# Changing a nanobody against a SirA family protein

The target is a SirA family protein from Bacillota, possibly a single domain of it: MEAVVDARGLMCPEPVLLTRRELQRLKKGKVRVIVDAAAARDNVTRLAQHEGWRVSVREEGNTWLLILEKD

The starting nanobody, numbered sequentially like the target, is: QVQLVESGGGSVQAGGSLRLSCAASGSTSSLRRYGWFRQAPGKEREGVAALLSGSGFTYYANSVKGRFTVSLDNAKNTVYLQMNSLKPEDTALYYCAAGEETNTISLDESYYDYWGQGTQVTVSA

Here is the predicted structure of the unmutated complex.
């Protein structure tokens, strides 16, 4: 199962809240999260790792694509 | 409260084009996610294309990238699927679907609450 969360333009804590909801809905699989603030990148990364998901980060300009995976 | 009606299906030869339409009516002000799905004979229904109405963000299945385009006319509450370079394997019953959530896009059926009746697309070799 796979989902994409577009969290660009959202203020804290919205990127984390949206991401947590999707991780809990899917339980495992792949979630991509798009953010445009470094704080959101760091907070979403911390949340995902705490929930047992692996995190890869791709930077493009002033945005980040976070790839969250759990088997 | 929400009704989705697809139209524009038909028969074409391989390499041809079709444009599907999906008119949304009823309590449409809460709709934020639209998707197109298809089901070929003997196969499970699969997501083809999706769109978030607010941001315009789109997401496509790998099998249709570069050939299909999803778009939305907010004034008409109508979602379109432009299908180019059609192949016989695109033959299927095509469904329009909608959901209320604004920031998450997926080709998984569980993200959609409202469904149309489907329109048939047949592509002959």
């Amino acid at each position: 199962m796979e989902a994409v969360v577009d969290a660009r333009g959202l203020m804290c804590p919205e990127p984390v809240l949206l991401t947590r909801r999707e991780l809990q809905r899917l339980k495992k699989g792949k979630v991509r999260v798009i953010v445009d603030a470094a704080a959101a990148r760091d907070n979403v990364t911390r949340l995902a790792q705490h929930e047992g998901w692996r995190v890869s980060v791709r930077e493009e300009g002033n945005t980040w694509l976070l790839i969250l995976e759990k088997d | 409260q929400v009704q989705l009606v697809e139209s524009g299906g038909g028969s074409v030869q391989a390499g041809g084009s079709l444009r599907l339409s999906c008119a949304a009516s009823g309590s449409t002000s809460s709709l934020r996610r639209y998707g197109w799905f298809r089901q070929a004979p003997g196969k499970e229904r699969e997501g083809v294309a999706a769109l978030l109405s607010g941001s315009g963000f789109t997401y496509y299945a790998n099998s249709v990238k570069g050939r299909f385009t999803v778009s939305l006319d907010n004034a008409k509450n109508t979602v379109y699927l432009q299908m180019n370079s059609l192949k016989p394997e695109d033959t299927a019953l095509y469904y329009c679907a909608a959901g209320e959530e604004t920031n998450t896009i997926s080709l998984d059926e569980s993200y959609y609450d409202y469904w149309g009746q489907g329109t048939q697309v047949t592509v002959s070799a």

Every structure and every effect on binding described here comes from computation, not experiment.

## 1. Nanobody positions 101 and 105

Is predicted binding up, down or flat after changing glutamate 101 to alanine and isoleucine 105 to tyrosine? Sharply down, with no reliable docking arrangement. In CDR3, Ile105 pairs backbones with target Val4, a strand residue, and packs against it. Alanine removes a like charge near target Glu22, which might seem helpful, but a tyrosine ring may fit the strand poorly. The starting nanobody remains the working design.

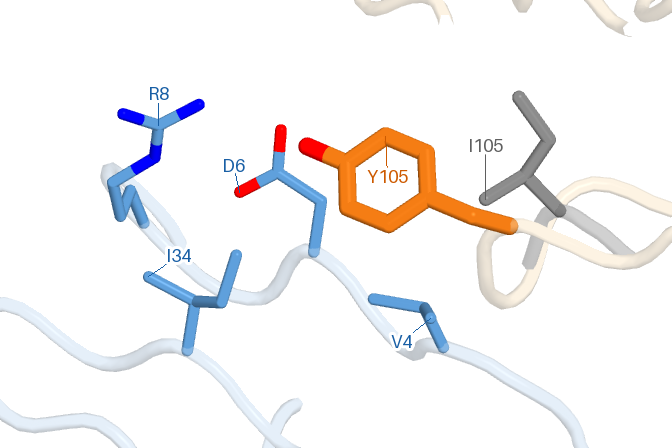
Isoleucine 105 to tyrosine is overlaid on the earlier pose, with the old side chain gray, the new one orange and target Val4, Asp6, Arg8 and Ile34 blue. Throughout, dashed lines are the polar contacts of just the one model drawn; a bond that most other predictions lack is treated as absent in the text.

## 2. Nanobody positions 59 and 105

Can changing tyrosine 59 to tryptophan and isoleucine 105 to glycine be regarded as beneficial? No, the prediction is severely detrimental, and the placement becomes uncertain. Tyr59 in CDR2 hydrogen bonds to target Glu2 and Arg32 and touches Val4. Tryptophan lacks its hydroxyl, while glycine has no side chain to pack on target Val4. Either loss could matter.

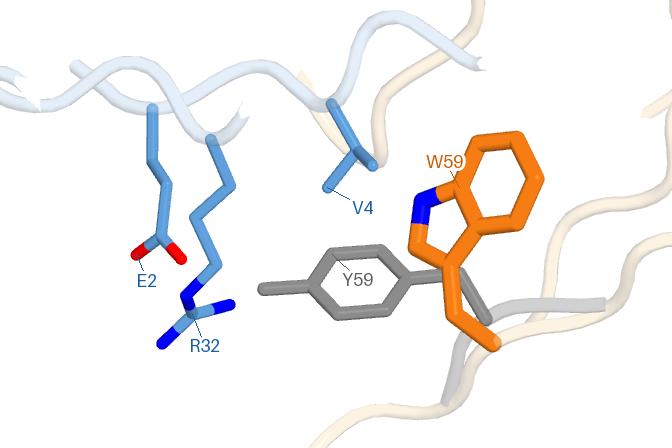
Tyrosine 59 to tryptophan is overlaid on the earlier pose beside target Glu2, Val4 and Arg32.

## 3. Nanobody positions 103 and 108

What is the call on asparagine 103 to leucine with aspartate 108 to glutamine: keep, cut or indifferent? Cut, as predicted binding worsens greatly and no dependable complex emerges. In CDR3, Asn103 pairs backbones with target Asp6, adds a further hydrogen bond to that backbone and touches Leu18. Asp108 rests on target Met1. The variant gives up a polar amide at 103 and a charge at 108, but their effects cannot be separated.

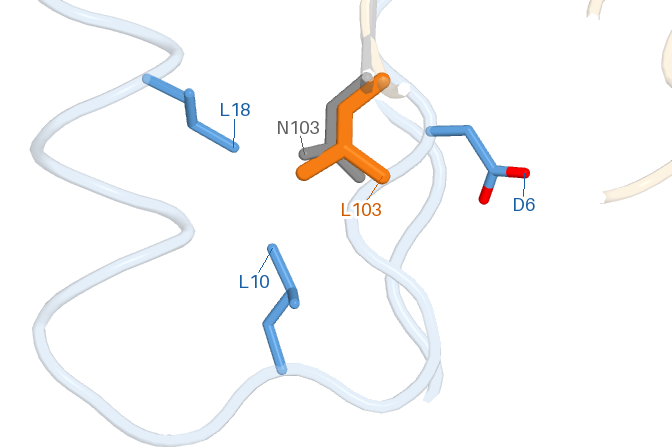
Asparagine 103 to leucine appears with target Asp6, Leu10 and Leu18.

## 4. Nanobody positions 101 and 106

Where does predicted binding go after glutamate 101 to tyrosine and serine 106 to leucine? Far down, and the model cannot settle on a pose. Ser106 in CDR3 hydrogen bonds to the backbone of target Glu2 and packs on Ala3. Leucine is bulkier and has no hydroxyl, which may outweigh any relief from removing the charge at 101.

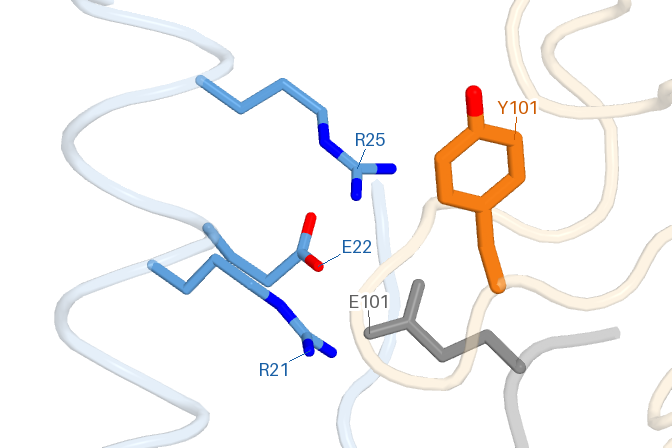
Glutamate 101 to tyrosine is overlaid on the earlier pose near target Arg21, Glu22 and Arg25.

## 5. Nanobody positions 103 and 105

Does engagement benefit from asparagine 103 to isoleucine and isoleucine 105 to valine? No, it is predicted to suffer badly, with no trustworthy pose. Both original residues pair with the target backbone, at Asp6 and Val4 respectively. Branched side chains usually suit strands, so that preference alone is apparently not enough here.

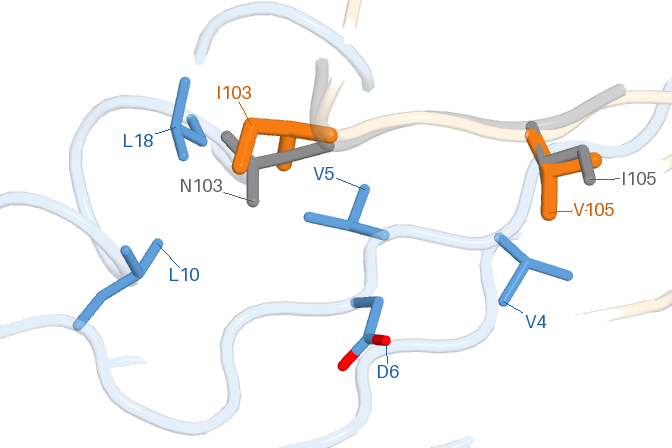
Asparagine 103 to isoleucine and isoleucine 105 to valine appear with target Val4, Val5, Asp6, Leu10 and Leu18.

## 6. Nanobody positions 103 and 111

Keep, cut or indifferent on asparagine 103 to arginine with tyrosine 111 to valine? Indifferent, since predicted binding is about flat. Arg103 preserves the bonds to target Asp6 and the Leu18 contact, and reaches Leu10 and the Arg8 backbone. In CDR3, Tyr111 hydrogen bonded to target Glu22 and packed on Ala3, Glu22 and Arg25, whereas valine touches only Arg25.

Nanobody Asp108 gains a salt bridge to target Arg25, while nanobody Thr104 loses its bond to target Glu22 and touches Val5. Gains and losses may cancel, and the working design stays unchanged.

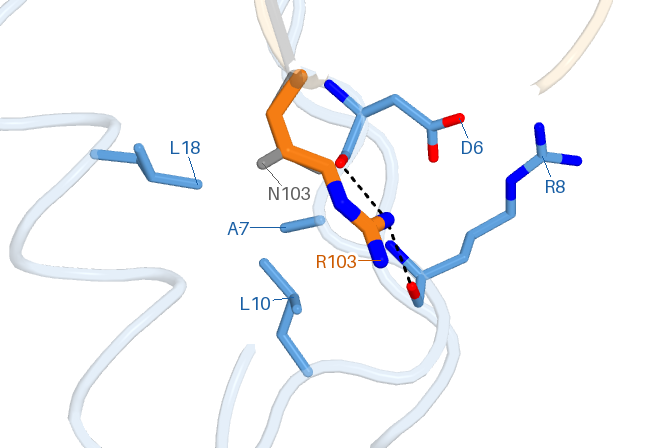
Asparagine 103 to arginine appears with target Asp6, Ala7, Arg8, Leu10 and Leu18.

## 7. Nanobody positions 57 and 104

Is predicted binding up, down or flat after phenylalanine 57 to leucine and threonine 104 to valine? Strongly up, and this variant becomes the working design. In CDR2, Phe57 lay against target Val4 and Ile34, while the smaller leucine lies against Asp6. In CDR3, Val104 keeps threonine's packing on target Glu22 without its hydrogen bond. A nonpolar group may sit more comfortably against this helix, though the contacts do not explain so large a gain.

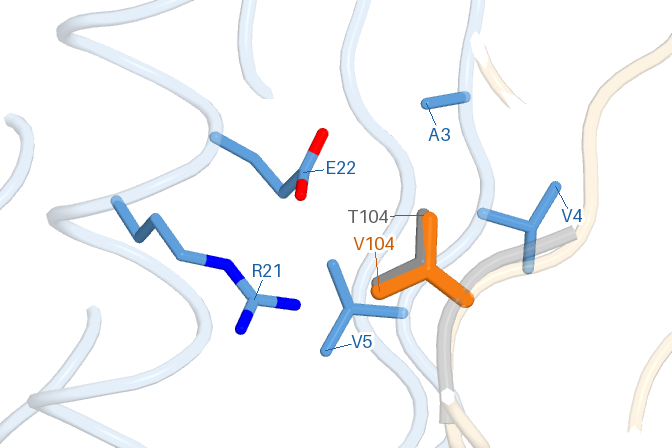
Threonine 104 to valine appears with target Ala3, Val4, Val5, Arg21 and Glu22.

## 8. Nanobody positions 103 and 111

Can asparagine 103 to serine with tyrosine 111 to phenylalanine be considered beneficial? No, the computed effect is heavily detrimental. Ser103 retains backbone pairing with target Asp6 but loses the extra hydrogen bond and the Leu18 contact. Phe111 packs on target Ala3 and Arg25 but cannot make the hydrogen bonds that Tyr111 now forms with Glu22 and Arg25. New packing of nanobody Val104 on target Val5 seemingly does not compensate.

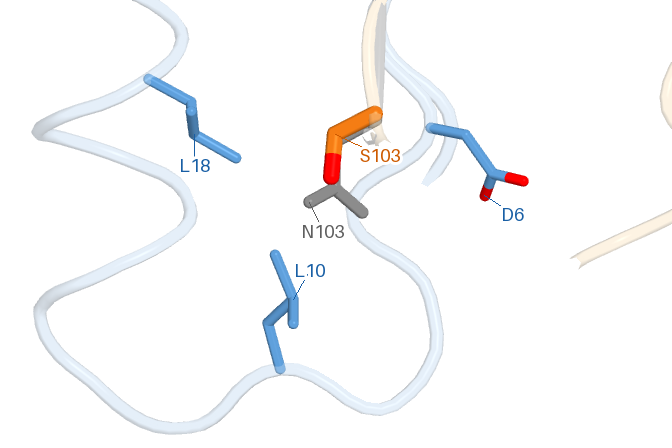
Asparagine 103 to serine appears with target Asp6, Leu10 and Leu18.

## 9. Nanobody positions 106 and 111

What is the call on serine 106 to lysine with tyrosine 111 to tryptophan? Cut, because predicted binding falls steeply and the docking becomes unreliable. Both changes add bulk and remove a hydroxyl, from residues that bonded to the target's Glu2 backbone and to its Glu22 and Arg25. Crowding is a plausible cause.

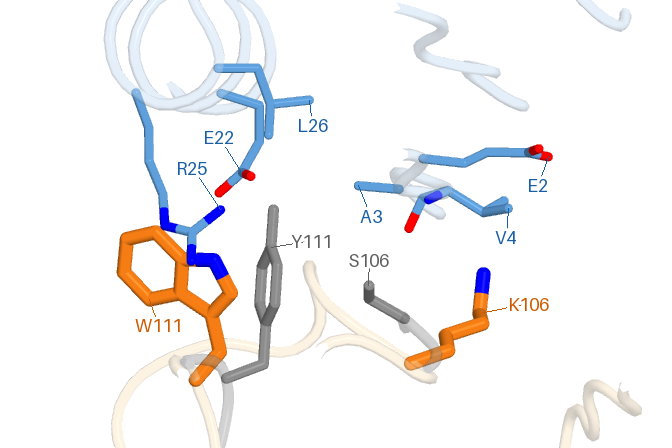
Serine 106 to lysine and tyrosine 111 to tryptophan are overlaid on the earlier pose beside target Glu2, Ala3, Val4, Glu22, Arg25 and Leu26.

## 10. Nanobody positions 105 and 111

Which way does predicted binding move after isoleucine 105 to methionine and tyrosine 111 to phenylalanine? Down. Met105 preserves both backbone pairing and packing with target Val4. Phe111 again touches target Ala3 and Arg25 while losing the bonds to Glu22 and Arg25. The missing hydroxyl is the visible suspect, although methionine's flexibility could also carry a cost.

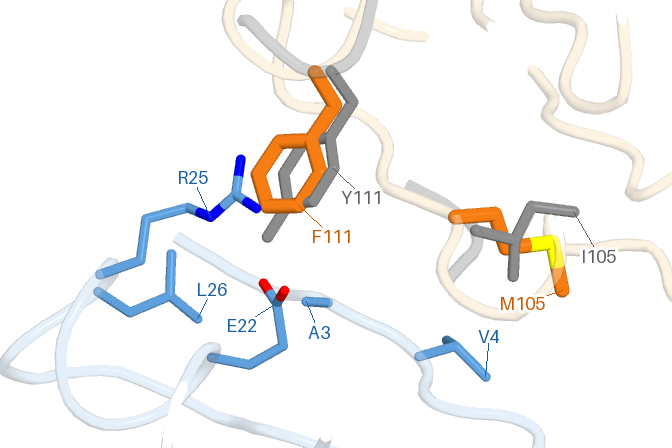
Isoleucine 105 to methionine and tyrosine 111 to phenylalanine appear with target Ala3, Val4, Glu22, Arg25 and Leu26.

## 11. Nanobody positions 52 and 57

Are leucine 52 to isoleucine and leucine 57 to tyrosine beneficial together? No, they are predicted to be very detrimental. In CDR2, Leu52 only grazed target Asp6, and isoleucine makes no lasting contact. Tyr57 leaves target Asp6 for Val4 and Ile34, where phenylalanine once sat. Binding is computed to drop despite a new backbone hydrogen bond between nanobody Ser110 and target Arg25, suggesting that a ring suits 57 less well than leucine.

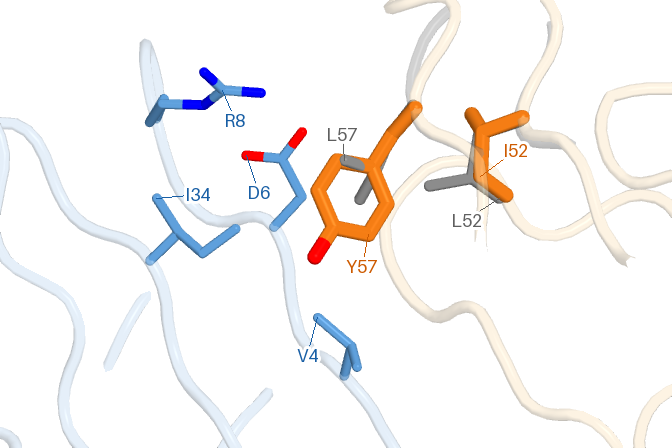
Leucine 52 to isoleucine and leucine 57 to tyrosine appear with target Val4, Asp6, Arg8 and Ile34.

## 12. Nanobody positions 59 and 104

Keep, cut or indifferent on tyrosine 59 to aspartate with valine 104 to leucine? Cut, as predicted binding is much worse. Asp59 trades a hydrogen bond to target Glu2 for a salt bridge with Arg32, but also brings negative charge toward Glu2. Leu104 touches target Ala3 as well as Glu22, while nanobody Ser106 loses its Ala3 contact. The larger side chain may be displacing its neighbor.

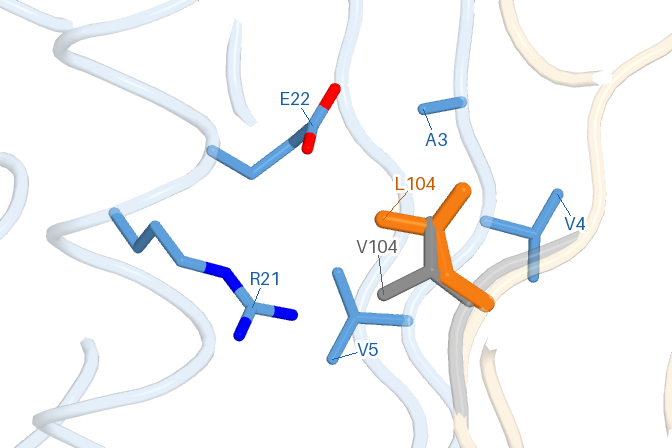
Valine 104 to leucine appears with target Ala3, Val4, Val5, Arg21 and Glu22.

## 13. Nanobody positions 104 and 110

Is predicted binding up, down or flat after valine 104 to threonine and serine 110 to glutamate? Down. Thr104 keeps the packing on target Glu22 and regains its hydrogen bond. Ser110 in CDR3 bonded to target Arg25, but glutamate merely brushes Met1 and forms no salt bridge. A nearby opposite charge does not guarantee pairing.

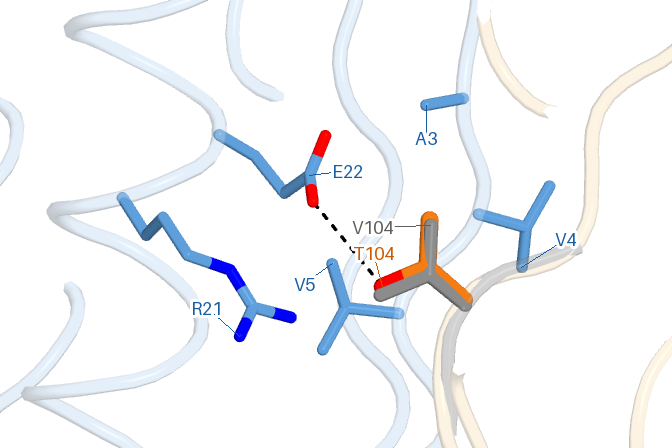
Valine 104 to threonine appears with target Ala3, Val4, Val5, Arg21 and Glu22.

## 14. Nanobody positions 55 and 104

Does engagement benefit from serine 55 to threonine and valine 104 to threonine? No, the predicted effect is detrimental. In CDR2, Thr55 keeps serine's hydrogen bond to target Asp6. Thr104 packs on target Glu22, this time without bonding to it. Both returns to threonine fare worse, which suggests a preference for valine, though neither tests it alone.

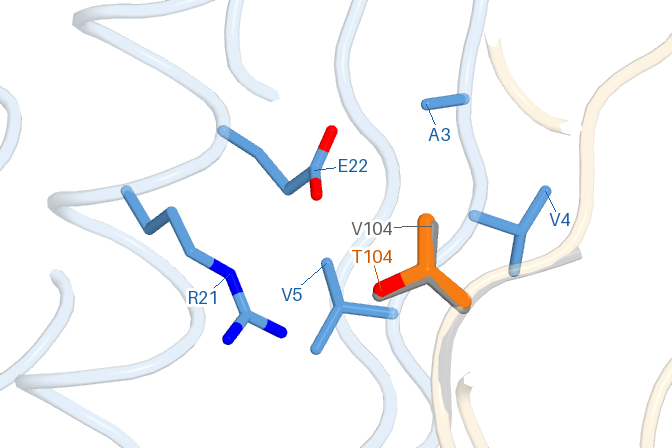
Valine 104 to threonine is shown among target Ala3, Val4, Val5, Arg21 and Glu22.

## 15. Nanobody positions 52 and 111

What is the call on leucine 52 to glutamine with tyrosine 111 to asparagine? Cut, since predicted binding is far worse and no pose is convincing. Asparagine is polar but probably too short to reproduce tyrosine's bonds and packing with target Glu22 and Arg25. Leu52 scarcely meets the target, so any harm from glutamine might act through loop shape.

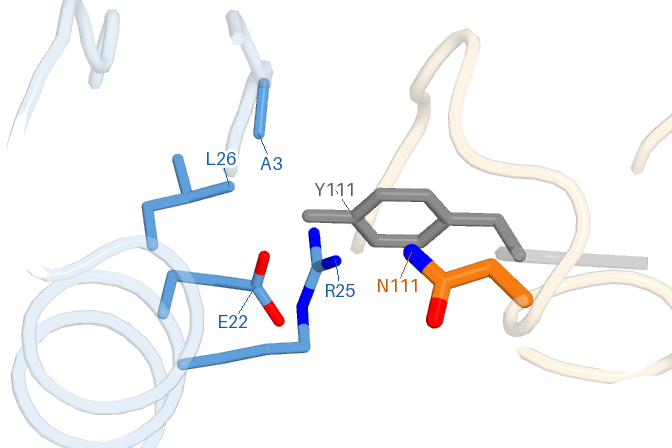
Tyrosine 111 to asparagine appears with target Ala3, Glu22, Arg25 and Leu26.

## 16. Nanobody positions 103 and 108

Where does predicted binding go after asparagine 103 to tyrosine and aspartate 108 to glutamate? Up, and both changes join the working design. Tyr103 gives up asparagine's extra hydrogen bond but keeps backbone pairing with target Asp6 and packs on Leu10 as well as Leu18. Glu108 retains the charge and the contact with target Met1, and nanobody Ser110 gains a backbone hydrogen bond with target Arg25. Covering both leucines plausibly helps, although tyrosine cannot take sole credit.

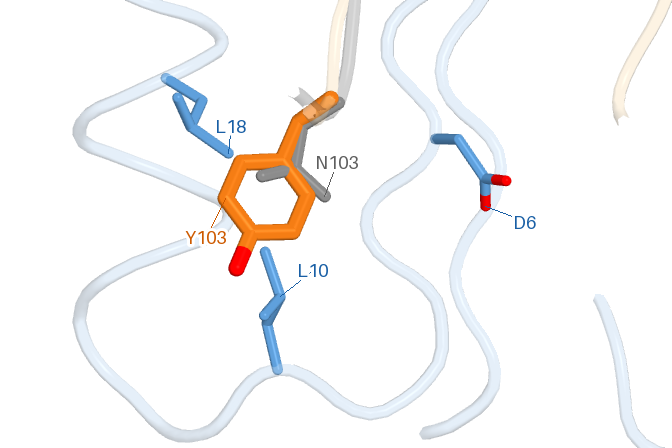
Asparagine 103 to tyrosine appears with target Asp6, Leu10 and Leu18.

## 17. Nanobody positions 54 and 102

Can glycine 54 to arginine with threonine 102 to proline be regarded as beneficial? Yes, predicted binding improves, and both are carried forward. Neither original residue made sustained target contact. Arg54 in CDR2 now forms a salt bridge with target Asp6 and hydrogen bonds to the backbones of Asp6 and Arg8, a likely source of the gain. Pro102 still has no steady contact, but might stiffen CDR3.

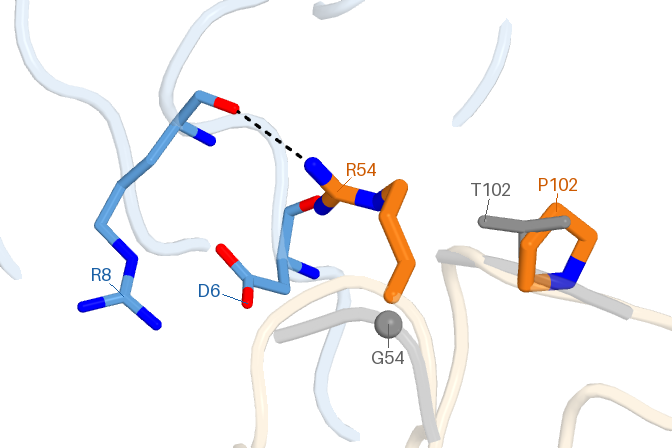
Glycine 54 to arginine and threonine 102 to proline appear with target Asp6 and Arg8.

## 18. Nanobody positions 106 and 111

Keep, cut or indifferent on serine 106 to threonine with tyrosine 111 to phenylalanine? Cut, as predicted binding worsens. Thr106 still bonds to the target's Glu2 backbone but no longer packs on Ala3. Phe111 stays on target Arg25 and adds Met1, but loses the hydrogen bond to Glu22. Either small difference could be responsible.

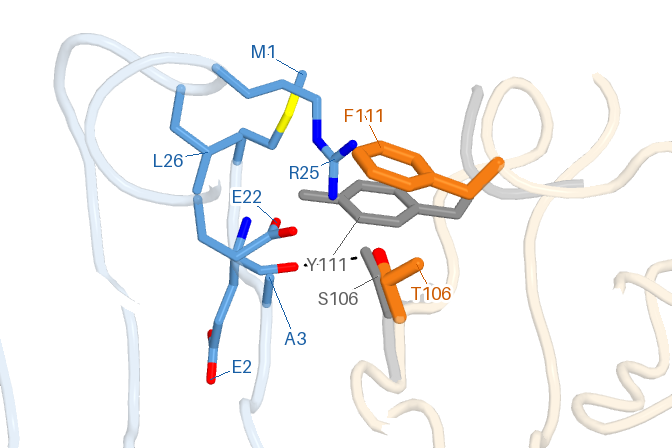
Serine 106 to threonine and tyrosine 111 to phenylalanine appear with target Met1, Glu2, Ala3, Glu22, Arg25 and Leu26.

## The resulting design

The best design overall is variant 17, with a confidently modelled interface and far better predicted binding than the start. It carries Arg54, Leu57, Pro102, Tyr103, Val104 and Glu108.

Its sequence is: QVQLVESGGGSVQAGGSLRLSCAASGSTSSLRRYGWFRQAPGKEREGVAALLSRSGLTYYANSVKGRFTVSLDNAKNTVYLQMNSLKPEDTALYYCAAGEEPYVISLEESYYDYWGQGTQVTVSA

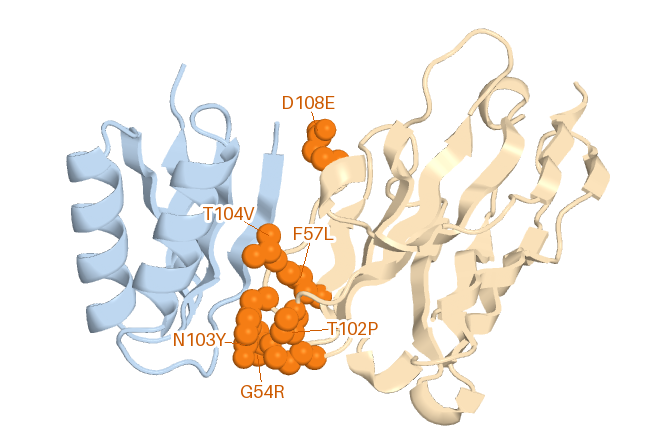
The final complex shows the target pale blue, the nanobody pale orange and the changed side chains as orange spheres.

## What this target wants

Because every variant combines two changes, preferences at single positions remain inferences.

The predictions favor a CDR3 that runs along the target's first strand, with nanobody 103 and 105 pairing with the backbones of target Asp6 and Val4. They favor a side chain at 103 that reaches both target Leu10 and Leu18, as tyrosine and arginine do, along with compact, nonpolar valine at 104, isoleucine at 105 and small, polar serine at 106.

Against the target helix, the predictions favor nanobody Tyr111, which bonds to target Glu22 and packs on Arg25. Nanobody Glu101 is also worth retaining: despite starting near a like charge, it ends in a salt bridge with target Arg21. In CDR2, they favor Arg54 and Ser55 bonding to target Asp6, Leu57 packing on target Asp6 and Ile34, and Tyr59 bonding to target Glu2 and Arg32.

The predictions discourage rings at 57, added bulk at 104 to 106, serine or branched aliphatic residues at 103, and replacing Tyr59. Replacing Tyr111 also looks risky, since it breaks even only alongside Arg103.